A binder for this acetyltransferase of the GNAT family faces a mixed surface: helices carrying charged and polar side chains lie beside strands rich in aliphatic and aromatic ones. It must cover nonpolar atoms without stranding polar groups away from water or a partner. All structures and outcomes here are computed, not measured.

Target sequence: MSTRPDAGPPPRPRPGPRLRPAVPGDAEALAHLHLDVWEDAYTGLMPTHVLTERRRAADARVEQWRHILTQRAAAGVDPDPVLLAEDASGLLGFGSALPRRDADEDLPPVELTALYVRARCWGTGLGHRLLVAALGDRAAYLWVLAGNGRAIGFYGRQGFALDGAVDDSDPHGRHLRMVRR

Starting minibinder: MRREVFERFFDAPPEEQESFGRLVGVVDFPSEGAREAARELLREILRRRDPEGLYEFFHRYFTFRRVV

Structure prediction before any mutation:
Amino acid sequence: MSTRPDAGPPPRPRPGPRLRPAVPGDAEALAHLHLDVWEDAYTGLMPTHVLTERRRAADARVEQWRHILTQRAAAGVDPDPVLLAEDASGLLGFGSALPRRDADEDLPPVELTALYVRARCWGTGLGHRLLVAALGDRAAYLWVLAGNGRAIGFYGRQGFALDGAVDDSDPHGRHLRMVRR
Amino acid sequence: MRREVFERFFDAPPEEQESFGRLVGVVDFPSEGAREAARELLREILRRRDPEGLYEFFHRYFTFRRVV
Repeated sequence: MSTRPDAGPPPRPRPGPRLRPAVPGDAEALAHLHLDVWEDAYTGLMPTHVLTERRRAADARVEQWRHILTQRAAAGVDPDPVLLAEDASGLLGFGSALPRRDADEDLPPVELTALYVRARCWGTGLGHRLLVAALGDRAAYLWVLAGNGRAIGFYGRQGFALDGAVDDSDPHGRHLRMVRR
Repeated sequence: MRREVFERFFDAPPEEQESFGRLVGVVDFPSEGAREAARELLREILRRRDPEGLYEFFHRYFTFRRVV
């Protein structure tokens, strides 16, 4: 098979994490990834006992993920699959979007429901890759913990801006809405 | 539409059907009153074998809503 001509694109970058849709068999690994990233992101922002209690409920989290992934695998086609990032060490992150759930009809019709990346991968571009895979250039909104400056800064660089809406229904912290149009 | 998955749910073994009740017991709610209201709603959805109601319940209470 021929190599590319000398006027072709630059050399392929070194292999990075692979992105792929999650399948139901991923439920256990994804649940543990989810718990790991909660600890990575929320240590210092939520009480330690909240994170410990979430870890203690790991079996329920596996079951929850199994239901989520089974629902998305129905009919074999999922327009908004849960996306995983992985390499030889295992799962590194995930991202997910769904149709808007907030009643505010002025919001974009897409909610970014999750974007989670292991701390060792922060600043590597992986979060951006997952966001682009989940949303492309679509308008969307999201909810992020107040005080999570790293995440708020990241979403700001992706074109999201705080719109002033606040959600106090989570007993473990106030959440702020960000919108990208 | 993902509702078809929930239509087949009502034909699943009882242990699988009980999983939503277990999840209501462990996921976060704003209050125990809100948790109890969700239990009542789930019980009615299951009694009626209502796949659209179950889809909306799952979407509202068991899908994630927060980014990190």

Each round makes substitutions in the incumbent, the best binder so far, and they carry forward only if the result replaces it.

Round 1 makes L23A and V26K in the binder's second helix. Both original residues rest on target Ala60, and Leu23 also meets target Gln64. Predicted binding verdict: greatly worsened. No reliable pose emerges, so lost packing and an awkward new charge are only possible explanations.

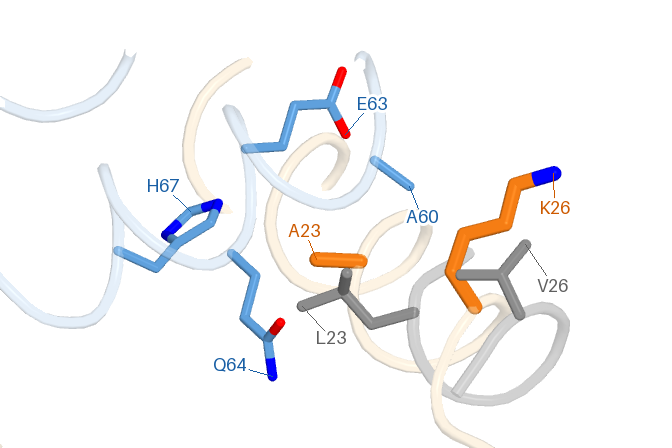
L23A and V26K, with old side chains gray, new ones orange, and target Ala60, Glu63, Gln64 and His67 blue. Dashes in these pictures mark polar contacts in a single prediction; a bond that most other predictions lack is treated as absent in the text.

Round 2 combines F58L, V67E and V68I. Phe58 lies against target His67, Ile68 and Gln71. In the binder's tail, Val67 sits among target Leu112, Ala114, Leu142, Val144 and Tyr155, and Val68 against target Ala41, Tyr42 and Tyr116. Note: the trio is expected to weaken the complex severely. The binder cannot be placed with confidence. Burying glutamate in a hydrophobic pocket is a plausible cause, though it is not isolated.

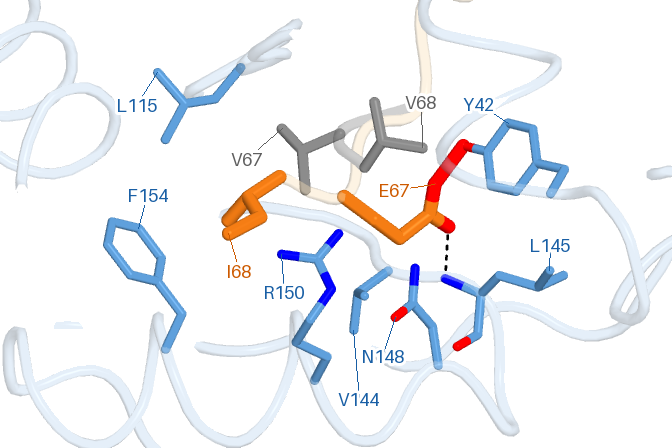
V67E and V68I near target Tyr42, Leu115 and Val144.

Round 3 tries F64L and R65E. Phe64 contacts target His34, Trp38, Gln64, Trp65 and Ile68, while Arg65 forms a salt bridge with target Asp102. Computed for this pair: much weaker binding. The pose is again uncertain; reversing the charge may turn attraction to Asp102 into repulsion, and leucine may fit poorly.

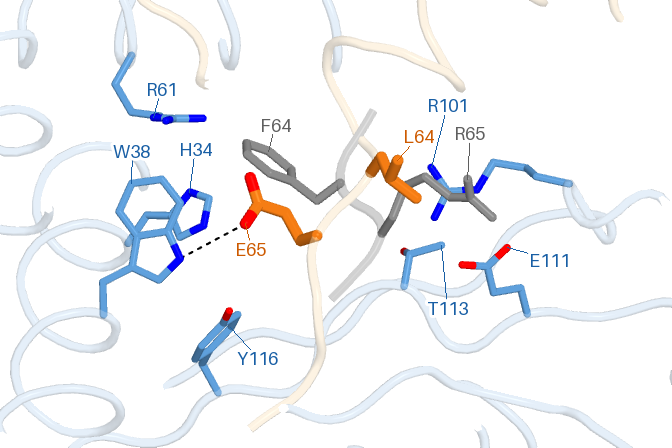
F64L and R65E near target His34, Trp38, Arg101 and Glu111.

Round 4 makes F6Y in the first helix, where Phe6 leans on target Gln71. Predicted binding verdict: worsened. Tyrosine adds a hydrogen bond to Gln71, but binder Val5 loses its contact with that residue. The new bond probably does not repay the disturbed packing.

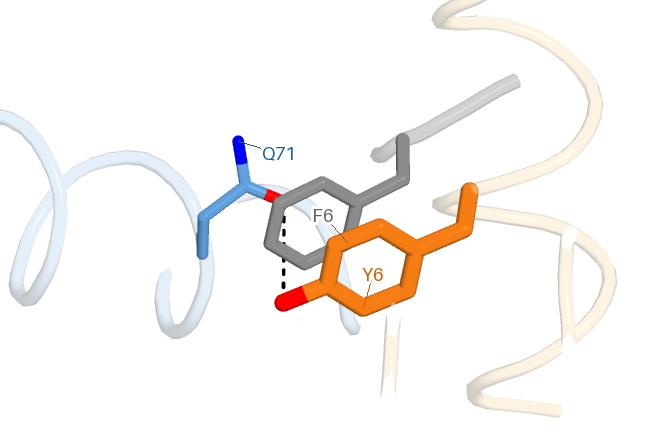
F6Y beside target Gln71.

Round 5 pairs F20L with F64P. Phe20 touches target His67, and Phe64 occupies the patch around target Trp38 and Trp65. Note: these substitutions are expected to strengthen the complex, and they enter the incumbent. Leu20 still meets His67, while Pro64 contacts target Trp65 and Ala114 and keeps a backbone hydrogen bond to target Arg101. Proline may hold the tail in a useful shape, although the credit cannot be divided.

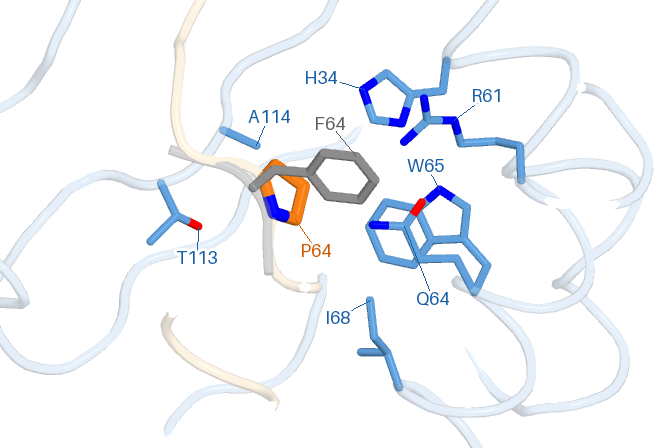
F64P among target His34, Trp65 and Ala114.

Round 6 tests T63Y, where Thr63 touches target Leu98, Arg101 and Thr113. Computed for T63Y: tighter binding, so it is kept. Tyr63 lies against target Ile68 and Leu98 and hydrogen-bonds to target Arg72. Its ring likely bridges the two nonpolar side chains while its hydroxyl finds a polar partner.

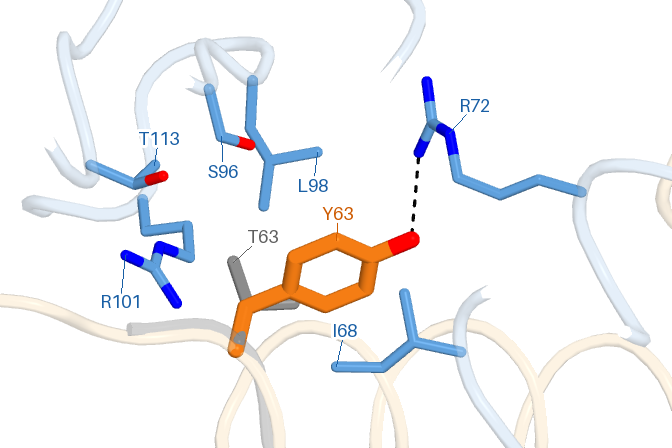
T63Y with target Ile68, Arg72 and Leu98.

Round 7 introduces R65W and V67F. Arg65 lies by target Arg101 and Asp102; Val67 fills its pocket and pairs its backbone with that of target Trp143. Predicted binding verdict: greatly worsened. The binder shifts, its new tryptophan settling on target Trp65, Thr113 and Ala114, while Phe67 merely grazes target Asp170 and His175. The pocket may be too small for a ring, or the tryptophan may pull the tail away.

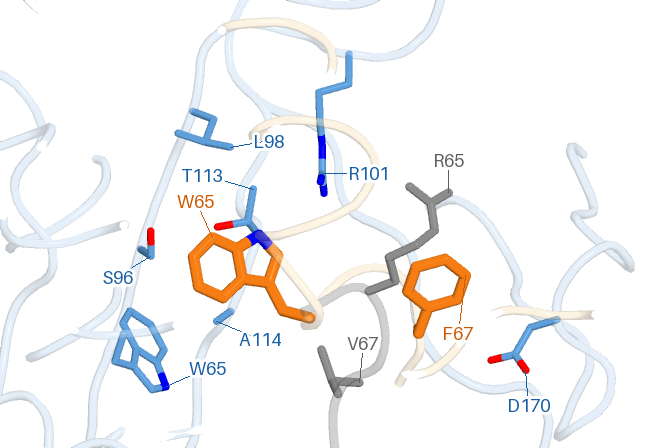
R65W and V67F, with the old binder overlaid on the new pose, near target Trp65, Thr113 and Asp170.

Round 8 combines R8Q, F62L and Y63P. Arg8 brushes target Ala74, Phe62 makes a backbone hydrogen bond to target Gln64, and Tyr63 reaches target Ile68, Leu98 and Arg72. Note: this set is expected to weaken the complex. Gln8 has no lasting partner and Leu62 picks up Ile68. Pro63 retains Leu98 and gains a backbone bond to target Arg101, but losing tyrosine's other contacts probably costs more.

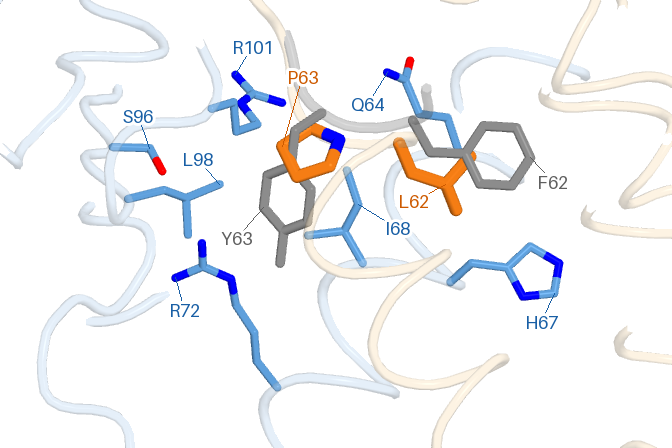
F62L and Y63P near target Ile68, Arg72 and Leu98.

Round 9 makes V27Q and P64S. Val27 skims target Gln64, and Pro64 rests on target Trp65 and Ala114. Computed for the pair: weaker binding. Gln27 gains a hydrogen bond to Gln64, but Ser64 keeps only the backbone bond to target Arg101. Losing proline's packing and rigidity is the likelier cause.

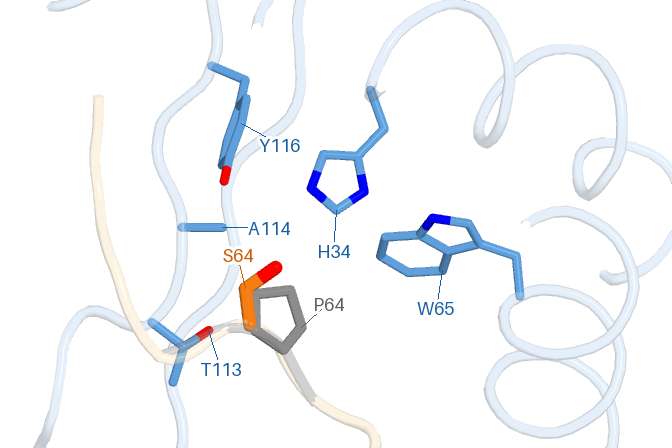
P64S beside target Trp65 and Ala114.

Round 10 tries P64F and R66A. Pro64 sits as before; binder Arg66 contacts target Trp143 and His175, forms a salt bridge with target Asp167, and makes backbone bonds to target Thr113 and Tyr116. Predicted binding verdict: worsened. Phe64 recovers most of its earlier contacts, but Ala66 holds only Tyr116. Although binder Arg65 takes over Trp143 and Asp167, Val67 loses target Val144, suggesting a less well seated tail.

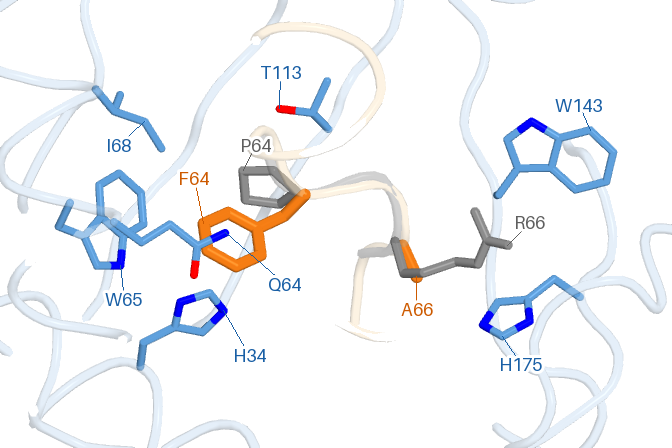
P64F and R66A with target His34, Trp65, Trp143 and His175.

Round 11 tests F6V, replacing the ring that lies on target Gln71. Note: F6V is expected to weaken the complex. Valine hardly reaches Gln71, presumably because it is too short.

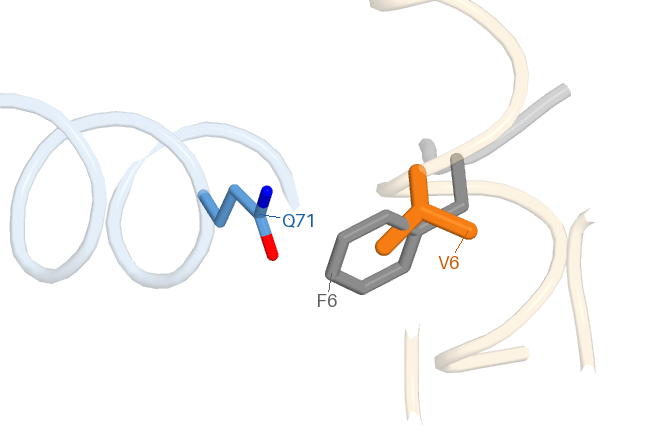
F6V beside target Gln71.

Round 12 pairs R8V with V67W. Arg8 lightly touches target Ala74, and Val67 occupies the pocket around target Leu142. Computed for these substitutions: far weaker binding. Val8 makes no persistent contact. Trp67 moves out to target Trp38 and Tyr116, while binder Val68 leaves its own site for target Leu142 and Tyr155. The bulky indole seems to force the tail out of register.

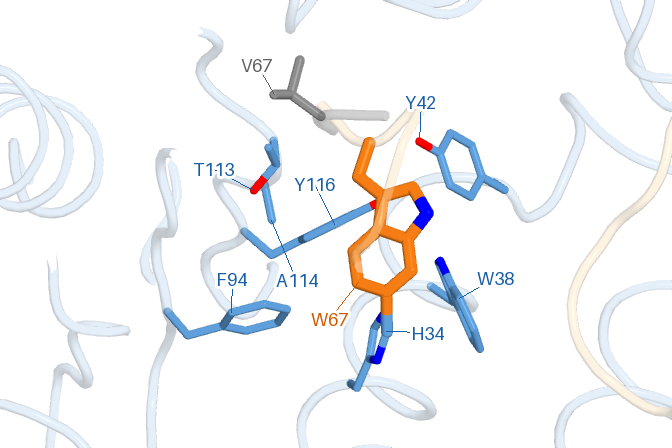
V67W near target Trp38, Tyr42 and Tyr116.

Round 13 makes F29V and V68A. Phe29 grazes target Pro171, and Val68 contacts target Ala41, Tyr42 and Tyr116. Predicted binding verdict: worsened. Val29 finds no regular partner; Ala68 preserves the backbone pairing with target Leu115 but no longer reaches Ala41. An underfilled site may account for the decline.

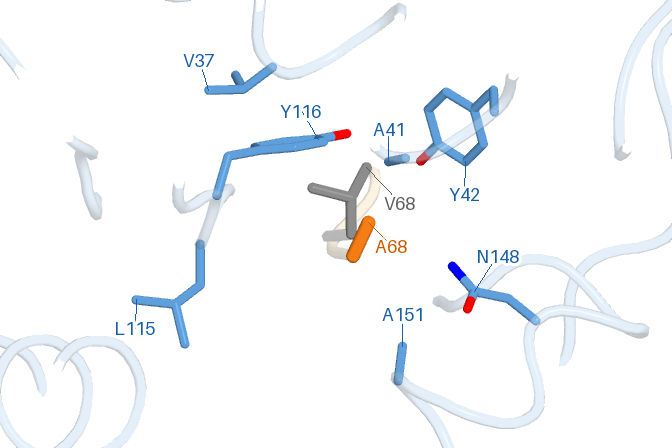
V68A with target Ala41, Tyr42, Leu115 and Tyr116.

Round 14 combines F6Y, F62I and R66H. Phe6 touches target Gln71, Phe62 has its backbone bond to target Gln64, and binder Arg66 engages target Trp143, Asp167 and His175. Note: the combination is expected to strengthen the complex, and it becomes the incumbent. Tyr6 stays on Gln71, Ile62 adds packing against target Ile68, and His66 contacts target Asp170 and hydrogen-bonds to His175. Since F6Y alone was unfavorable earlier, the other two probably supply the gain, despite the lost salt bridge.

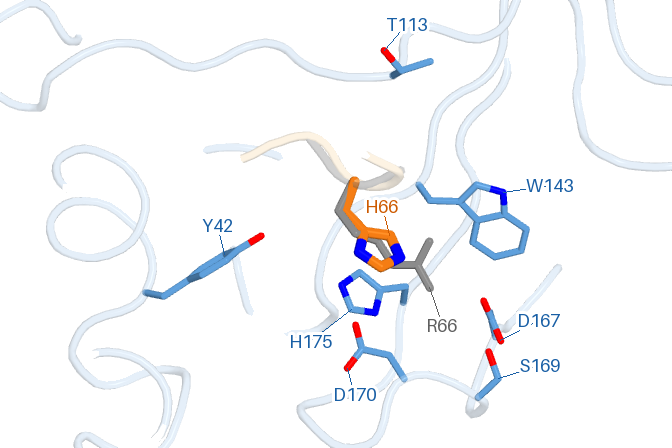
R66H among target Asp167, Asp170 and His175.

Round 15 tests R65P. In this incumbent, Arg65 only brushes target Arg101, Glu111, Thr113 and Trp143. Computed for R65P: much weaker binding. Pro65 also makes little contact, but its neighbors suffer: Pro64 loses target Ala114, and His66 loses hydrogen bonds to target Tyr116 and His175. A second consecutive proline likely distorts the backbone.

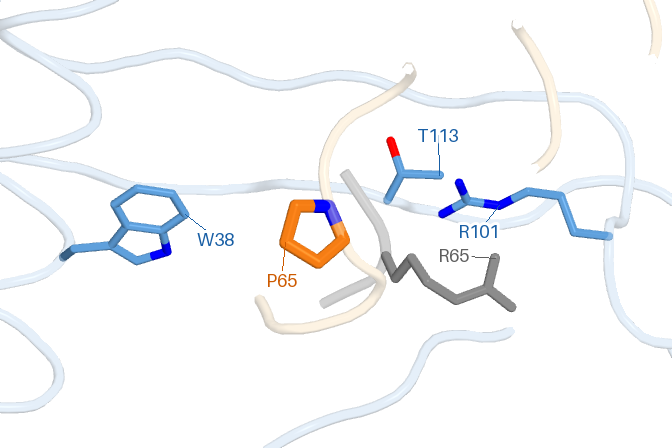
R65P near target Trp38, Arg101 and Thr113.

Round 16 makes V5A and L23V. Val5 touches target Gln71 and Ala75, and Leu23 target Ala60, Glu63 and Gln64. Predicted binding verdict: improved, and both are kept. Ala5 meets target Ala74 and Ala75, while Val23 retains Glu63 and Gln64. Binder Ser19, Leu20 and Arg22 gain polar interactions with target Arg66, His67 and Glu63, respectively, so smaller side chains may let the helices settle more closely.

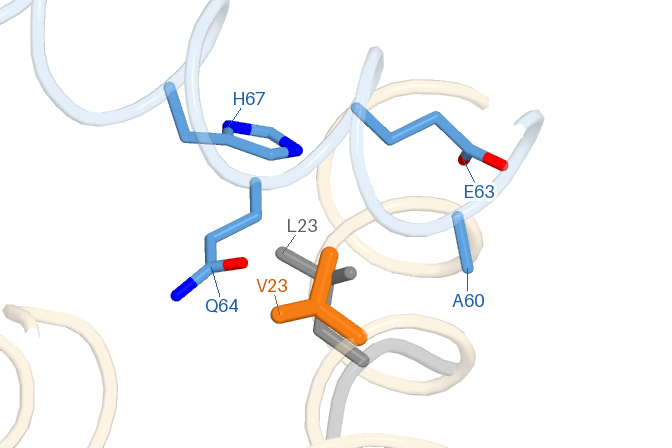
L23V with target Ala60, Glu63, Gln64 and His67.

This design is the best overall, with a confidently modelled interface and far better predicted binding than the start. It carries V5A, F6Y, F20L, L23V, F62I, T63Y, F64P and R66H.

Final sequence: MRREAYERFFDAPPEEQESLGRVVGVVDFPSEGAREAARELLREILRRRDPEGLYEFFHRYIYPRHVV

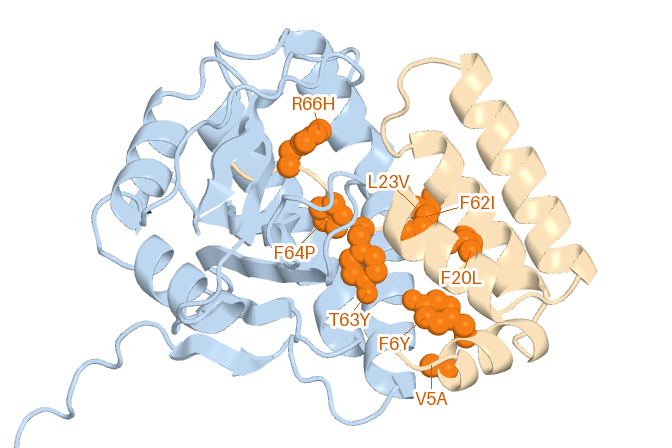
The final complex, with the target pale blue, the binder pale orange and the substituted side chains as orange spheres.

The predictions favor a binder whose tail pairs its backbone with target Trp143 and Leu115 and seats compact hydrophobic side chains, here valines, at positions 67 and 68. Leading into that tail, they favor tyrosine at 63 and, on the evidence of combined substitutions, isoleucine at 62, proline at 64 and histidine at 66. Arginine at 65 suits target Asp102 and Glu111. Along the binder's helices, they favor an aromatic ring at 6, modest nonpolar residues at 5 and 23, and polar partners for target Glu63, Arg66 and His67. They argue against proline at 65 and, less directly, against charge or aromatic bulk at 67 and trimming positions 23, 66 or 68 to alanine.